Biochemist: The target is phosphoribosylformylglycinamidine synthase subunit PurS from Euryarchaeota archaeon RBG_16_68_12: MGHGPFESLKYAVGIRGPGEVVRARVEIHLKKGVADPEGDNVLKALKLLGFQSVSAVRSIKVFEIDIGERSRAGAQTAVEEMCRKLLANPVIHDYRIRVESPKAPPRVRKRSARR

The starting antibody Fv, numbered sequentially along its heavy (H:) and light (L:) chains, is: VH: EVQLQESGPSLVKPSQTLSLTCSVTGDSITNNFWSWIRKFPGNKLEYMGYIDYDGLTTYHPSLKSRISITRDTSKNQHYLQLSSVTTEDTATYYCANTNKGYWGEGTLVTVSA VL: DIVLTQSPATLSVTPGDSVSLSCRASQSVSKQLHWYQQKSHESPRLLIKYASTLQSGIPSRFSGSGSGTDFTLSINSVETEDFGMYFCQQSYSDPLTFGGGTKLEIK

A model of the two together, with the target as the first chain:
């Protein structure tokens, strides 16, 4: 199986190979006092399953967004705008944005005679 | 309400290091990006660099050999150091969070013998 | 570096006039173009974010448009408090850069 369905899907949606992409992680939280039916139902279910010491469950939605911006500060600005226009409702949500820090591969140097 | 305040000397001699402090209240500096920007005589703005919530910095290439942006998260402050200053570094210096549109009042630093 | 060229350098108008300020980028910045106002002895004030998003507390007579390389800040019916410097700023690519500014002054 040289090319599985995941490789075919990647070509079908036009995903390009590696490029300059910044990744942002967005956490969407319910404000204090806003009802959380999903969290409440999970709490009830956990207690029925025997996890009696659980006192609260809060649901959080997380988006990971790959952005073609070449600046991490620029990506922060873009994702702030996405939150304002689409990802969050300011009446019921708070959000937290984290643009991932770049991680360079460990630099491999020849350890010559100096060691 | 987020507030930013620059502090430091208003006069620096050529070849010395300019050091400024930005004190932030109303938000943790570990929650966003924080920047230094300067305005030269003649109304030219230069984005000097920024520091992210993990302490990673990005600098303007023309300043890279002379600039350092650092922070102290326990004091909720970030700092600018610019070494080997000349009279061409005379400017009003601002700390900012440009993503949110927060700016300090600015501080004029004059480099003069 | 992405160079932002603002024109005109100075714009002299009478209160009540409608004006447009231009910002041209040396390469595409998508919609990552922001507009600031700076009056004498004040810090820059963010007017427009992401080319066209009016910021809270900014009068509706301000608007922004454009994408890519050509951007416009429009002021419908200039008021006396609008005189000052206007800067565009791009956040698409490091280093982040400002335009040279347009001075809006009373005629």

Structural biologist: All structures and binding changes here are computed predictions, not measurements.

Biochemist: Does H:Y53N weaken or strengthen association with the target?

Structural biologist: Neither, in the prediction. This CDR-H2 tyrosine hydrogen-bonds to target Q76 and the V99 backbone and rests against R98. The shorter asparagine only grazes that strand, but new bonds from H:Y50 to the target's R72 and A73 backbone may compensate. The starting design stays.

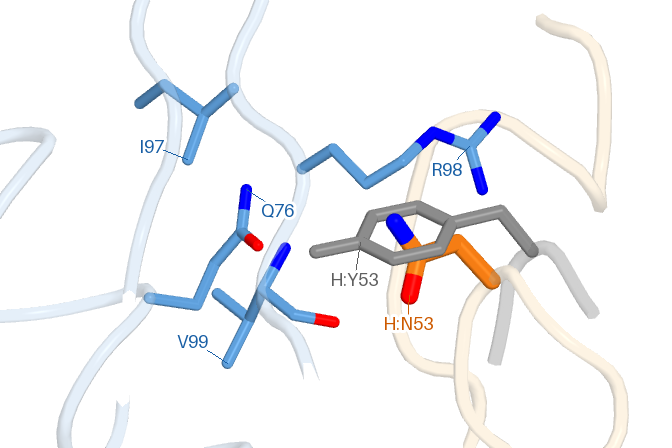
H:Y53N near target Q76, R98 and V99, with the old side chain gray, the new orange and target residues blue. Dashes in these pictures mark polar contacts in a single prediction; the text counts only contacts that most of the models share.

Biochemist: Does the mutant with H:Y50P, H:D54E, L:S91R and L:S93N hold on more tightly?

Structural biologist: Seemingly not; its predicted grip loosens drastically, and no reliable pose emerges. Proline removes a tyrosine that bonds to target S71 and covers A73, while the other three positions had only glancing contacts. No single substitution can be blamed.

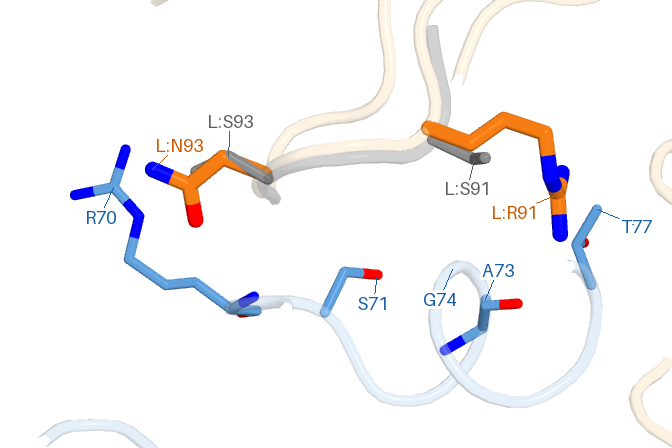
L:S91R and L:S93N overlaid on the earlier pose, near target R70, S71 and G74.

Biochemist: Briefly, how do H:Y53F, H:D54H, H:T58R and L:L54E change binding?

Structural biologist: They severely erode predicted binding, leaving the placement uncertain. Phenylalanine lacks tyrosine's hydrogen-bonding hydroxyl, and CDR-H2 becomes more positive near target R72 and R98, which might be unfavorable. Neither H:T58 nor L:L54 had a steady contact to lose.

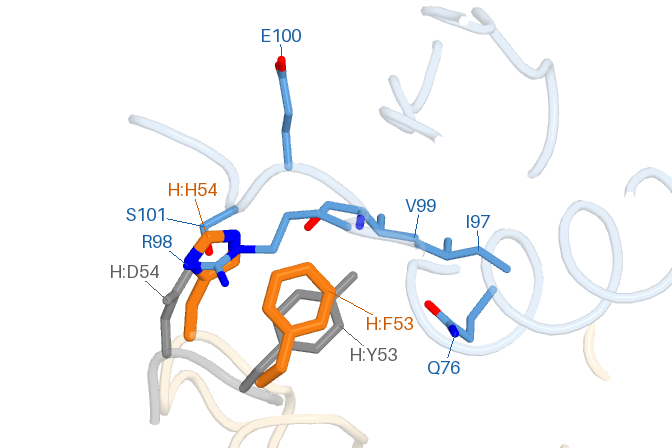
H:Y53F and H:D54H overlaid on the earlier pose, beside target Q76, R98 and S101.

Biochemist: Do H:Y50F, L:T53S, L:Y92E and L:D94Y weaken or strengthen the association?

Structural biologist: They are predicted to weaken it greatly, with no dependable pose. Both H:Y50 and L:D94 give up groups that bond to target S71, L:T53 is trimmed beside E81, and glutamate replaces a ring lying against acidic E69. Any of these could contribute.

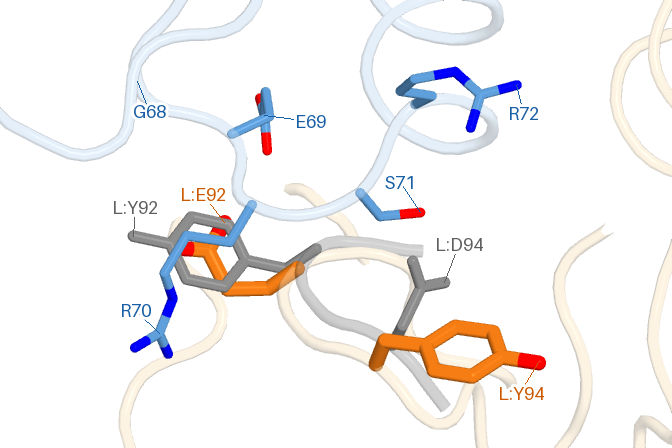
L:D94Y and L:Y92E overlaid on the earlier pose, along target E69, R70 and S71.

Biochemist: Does H:Y53Q with L:Y92F grip more tightly?

Structural biologist: Seemingly yes, by prediction, and this becomes the best design so far. Glutamine keeps the contact with target R98 and trades the Q76 bond for one to I97, so its amide now engages the strand backbone at both I97 and V99. In CDR-L3, phenylalanine leans on target R70, where tyrosine lay against E69 and bonded to R70 through the backbone. H:D52 loses some packing on target R72. The credit can't be divided here.

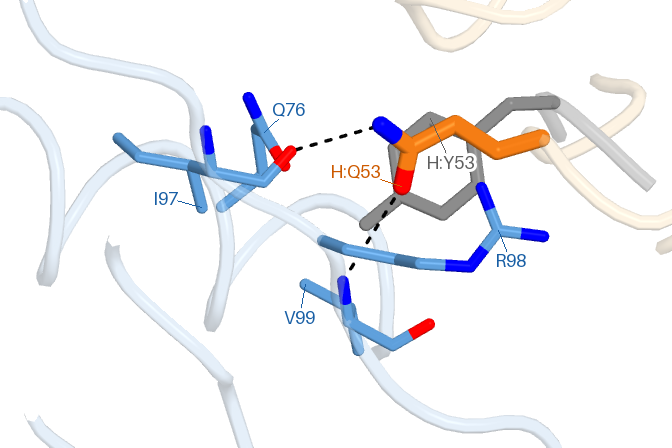
H:Y53Q beside target I97, R98 and V99.

Biochemist: What do L:T53L and L:S93L do to binding?

Structural biologist: They erode it in the model, and the pose becomes unreliable. Leucine cannot replace the CDR-L2 threonine's hydrogen bond to target E81, a plausible cost. L:S93 only brushed the target, but its share is unknown.

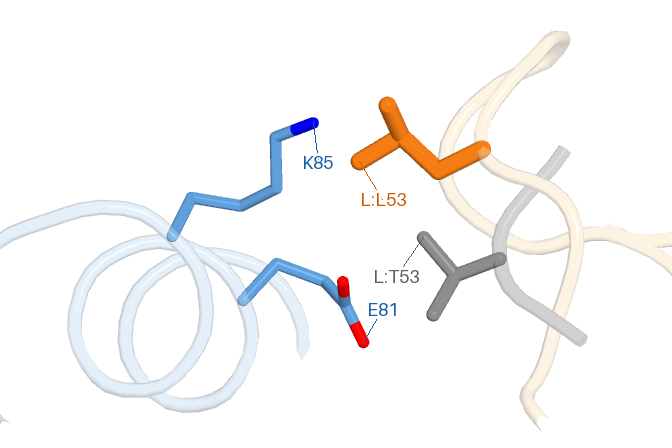
L:T53L near target E81 and K85.

Biochemist: Does H:L56S weaken or strengthen the association?

Structural biologist: It is predicted to weaken it. This CDR-H2 leucine nestles against target R72 and P102, whereas serine hardly reaches the surface. The bond from H:Q53 to target V99 also goes. Nonpolar bulk seems useful against the proline ring and arginine's hydrocarbon stem.

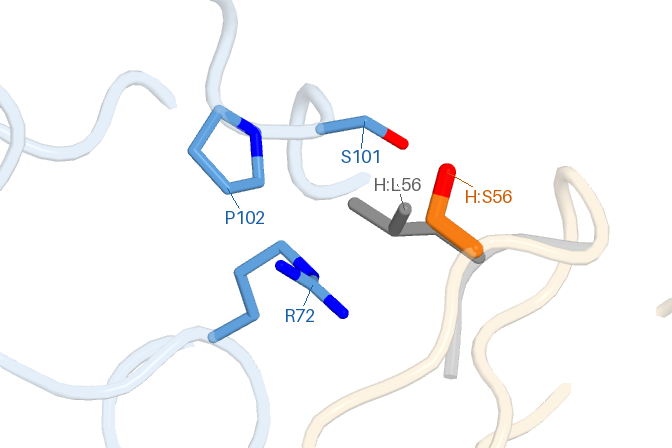
H:L56S with target R72, S101 and P102.

Biochemist: Does a mutant carrying H:N32S, H:F33L, H:Y50S and H:N99S hold tighter?

Structural biologist: Seemingly not; the computed grip is far looser, without a trustworthy pose. All four side chains shrink. The rings at H:33 and H:50 both covered target A73, and H:N99 in CDR-H3 bonded to T77 and E80, so several supports along the helix may fail together.

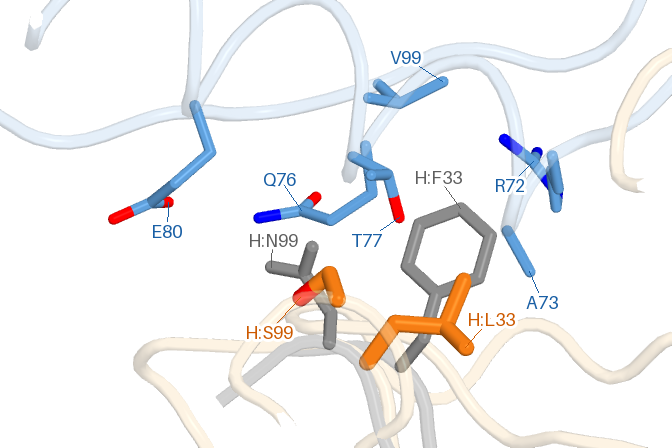
H:F33L and H:N99S near target A73, T77 and E80.

Biochemist: How do H:T30E, H:N31L, H:Q53E and L:S91W affect binding?

Structural biologist: Predicted binding falls steeply, and the binder has no clear placement. The two CDR-H1 positions had no steady contacts. Glutamate cannot donate hydrogen bonds to the target strand as glutamine can, and tryptophan may crowd target G74, but both explanations are guesses.

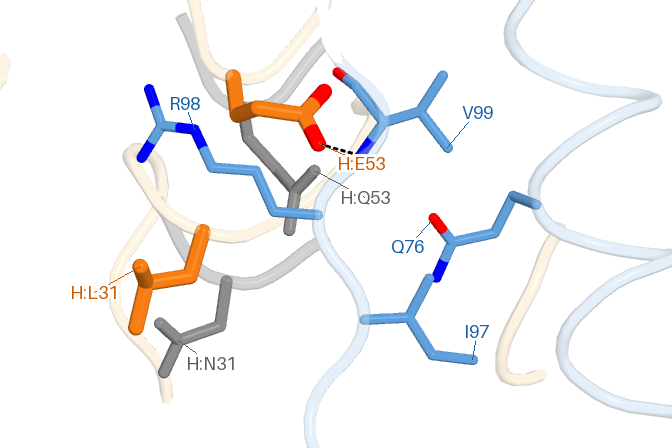
H:Q53E and H:N31L near target I97, R98 and V99.

Biochemist: Does H:F33N with H:D54E weaken or strengthen the association?

Structural biologist: It weakens it, according to the model. Asparagine largely gives up the ring's packing on target R72, A73 and V99. In the best design so far, H:D54 forms a salt bridge with target R98 and bonds to S101; glutamate keeps the charge but neither interaction, suggesting length matters. H:Y50 also loses its bond to target S71.

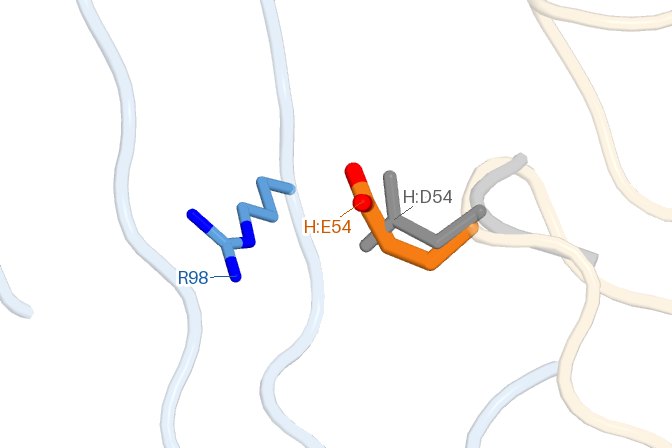
H:D54E by target R98, with the old binder overlaid on the new pose.

Biochemist: Does H:F33L alone hold on more tightly?

Structural biologist: Seemingly not; its modelled grip loosens. Leucine touches target A73 and Q76 but drops R72 and V99. Although L:S91 gains backbone bonds, H:Y50 and L:D94 let go of target S71, and H:Q53 of V99. Hydrophobicity alone appears insufficient at this CDR-H1 position; the broad ring probably helps seat the helix.

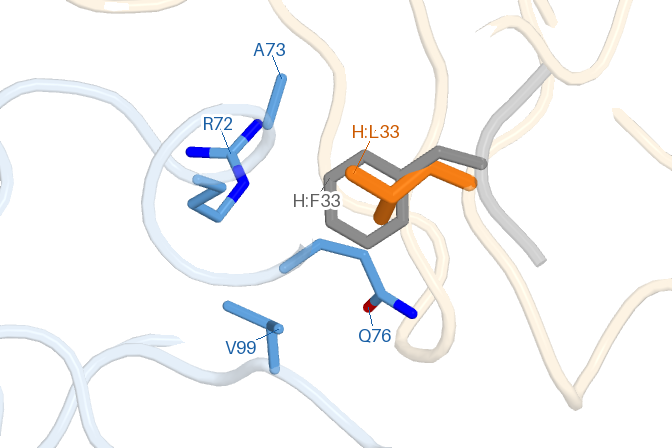
H:F33L among target R72, A73, Q76 and V99.

Biochemist: How do L:Y50D and L:S93H change binding?

Structural biologist: They erode predicted binding. The CDR-L2 tyrosine lay over target A78 and E81; aspartate removes that cover and puts a negative charge near E81, probably causing repulsion. Histidine only skims target S71. Hydrogen bonds elsewhere are both gained and lost, and neither substitution is isolated.

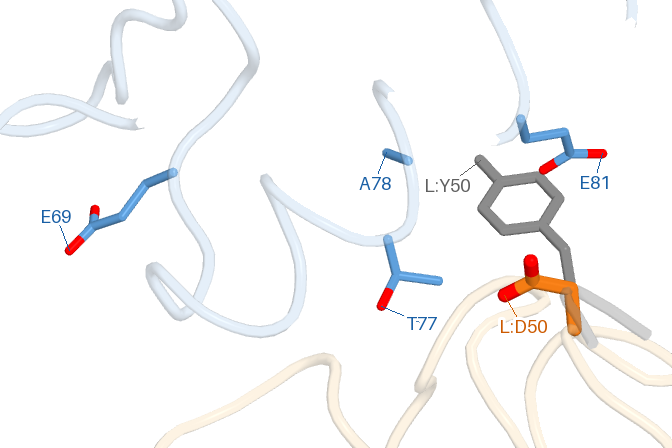
L:Y50D near target A78 and E81.

Biochemist: Does H:Y50A weaken or strengthen the association?

Structural biologist: It weakens it sharply in the prediction, leaving no credible pose. Alanine can neither cover target A73 nor bond to S71. Proline, phenylalanine and serine here also appeared in much weaker mutants, alongside other substitutions, so both ring and hydroxyl may matter.

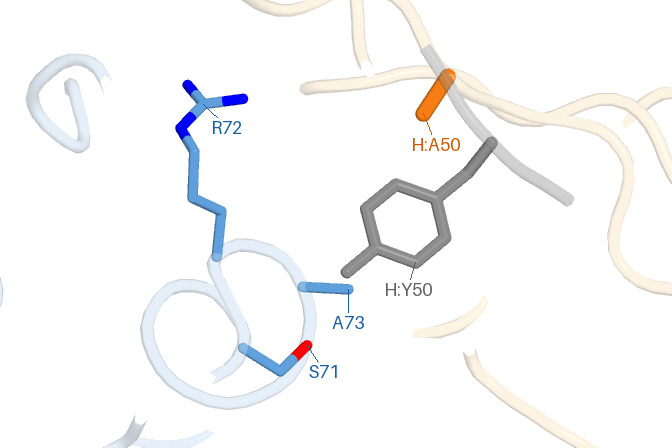
H:Y50A with target S71, R72 and A73.

Biochemist: Does L:S91D hold the target more tightly?

Structural biologist: Seemingly yes; predicted binding improves, making this the best design so far. The CDR-L3 serine scarcely met the target, while aspartate fits against G74 and hydrogen-bonds to T77. New bonds also link H:N99 to the target's A73 backbone and L:F92 to its S71 backbone. A compact hydrogen-bond acceptor seems to suit the space beside glycine, where arginine and tryptophan may have been too large.

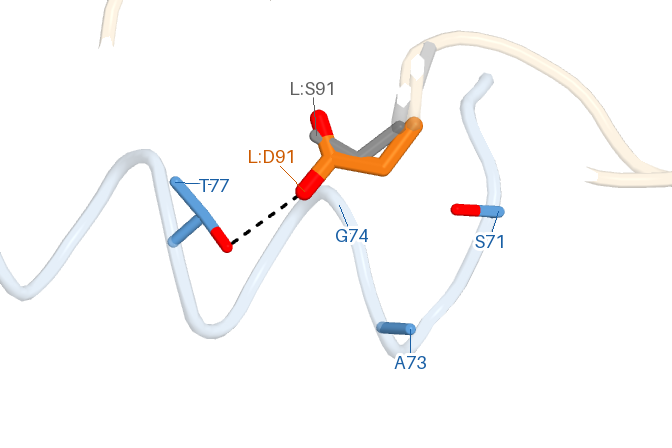
L:S91D beside target G74 and T77.

Biochemist: How does the reversion H:Q53Y change binding?

Structural biologist: It leaves predicted binding about as is. Tyrosine again bonds to target Q76 and V99 in place of I97, and R98 stays in contact. Elsewhere, L:T53 gains a bond to target R84 and H:F33 slips off V99. Glutamine stays, though the tie hints that L:Y92F mattered in the earlier gain.

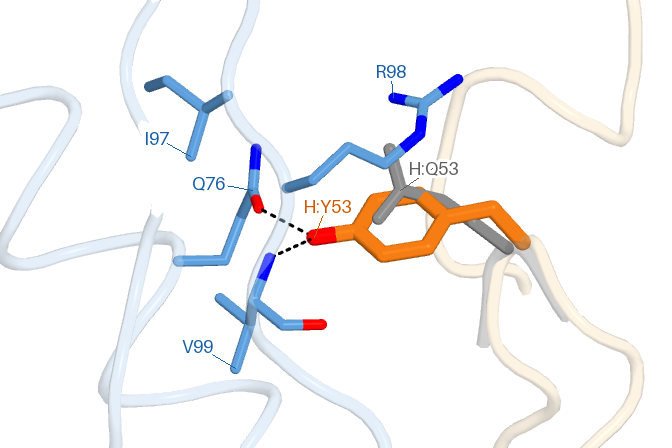
H:Q53Y with target Q76, I97, R98 and V99.

Biochemist: Does L:K49Y weaken or strengthen the association?

Structural biologist: Neither, as modelled. This framework lysine rests on target T77. Tyrosine instead reaches E81 and R84 further along the helix, and both it and the L:L54 backbone bond to R84. The contacts don't explain why this brings no gain, and lysine is kept.

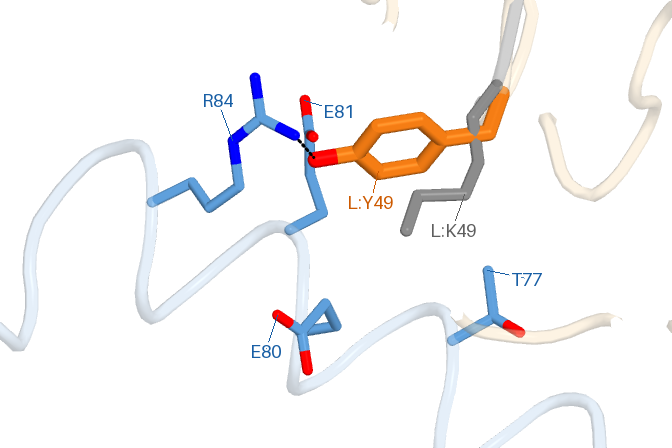
L:K49Y along target T77, E81 and R84.

Biochemist: Does the mutant with H:N32Q, H:N99H, L:S30T and L:Q32N hold tighter?

Structural biologist: Seemingly yes, in the prediction, so all four are kept. Histidine preserves asparagine's bonds to target T77 and the A73 backbone while spreading its ring across A73, Q76 and T77. In CDR-L1, L:T30 adds a bond to target R70, and L:N32 maintains the R70 and G74 contacts. H:Q32, like its predecessor, has no steady contact. H:N31 gains a bond to target R98, while the H:K100 salt bridge to E80 and the H:Q53 bond to I97 disappear. Broader helix coverage may help, but the gain belongs to the group.

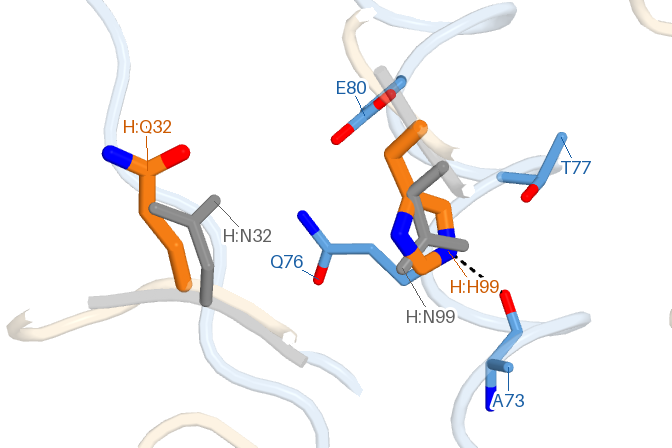
H:N99H and H:N32Q near target A73, Q76, T77 and E80.

Biochemist: Which design is best overall?

Structural biologist: The one carrying H:N32Q, H:Y53Q, H:N99H, L:S30T, L:Q32N, L:S91D and L:Y92F. It is predicted to bind far better than the start, though its interface is modelled with only moderate confidence.

Its sequence is: VH: EVQLQESGPSLVKPSQTLSLTCSVTGDSITNQFWSWIRKFPGNKLEYMGYIDQDGLTTYHPSLKSRISITRDTSKNQHYLQLSSVTTEDTATYYCANTHKGYWGEGTLVTVSA VL: DIVLTQSPATLSVTPGDSVSLSCRASQSVTKNLHWYQQKSHESPRLLIKYASTLQSGIPSRFSGSGSGTDFTLSINSVETEDFGMYFCQQDFSDPLTFGGGTKLEIK

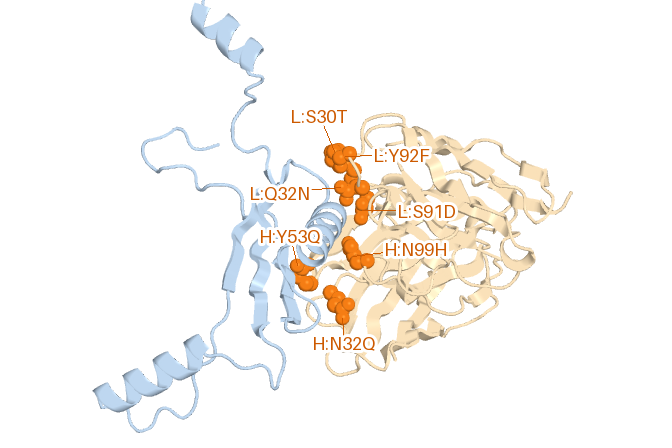
The final complex, with the target pale blue, the binder pale orange and side chains differing from the start as orange spheres.

Biochemist: What does this target want from a binder?

Structural biologist: The predictions favor close coverage of the target helix from R72 to E81. That means aromatic H:F33 and H:Y50 around A73, and a compact acceptor, L:D91, beside G74 and T77. Less individually established are H:H99 across the helix, L:Y50 and polar L:T53 at E81, and L:T30, L:N32 and L:F92 around the R70 loop.

On the other flank, they favor nonpolar H:L56 against target R72 and P102, with aspartates at H:52 and H:54 pairing with R72 and R98. H:53 tolerates tyrosine, asparagine or glutamine, and L:49 lysine or tyrosine.

They disfavor shrinking H:F33, H:Y50 or H:L56 and, more tentatively, adding much bulk at L:91, lengthening H:D54 or placing an acid beside target E81.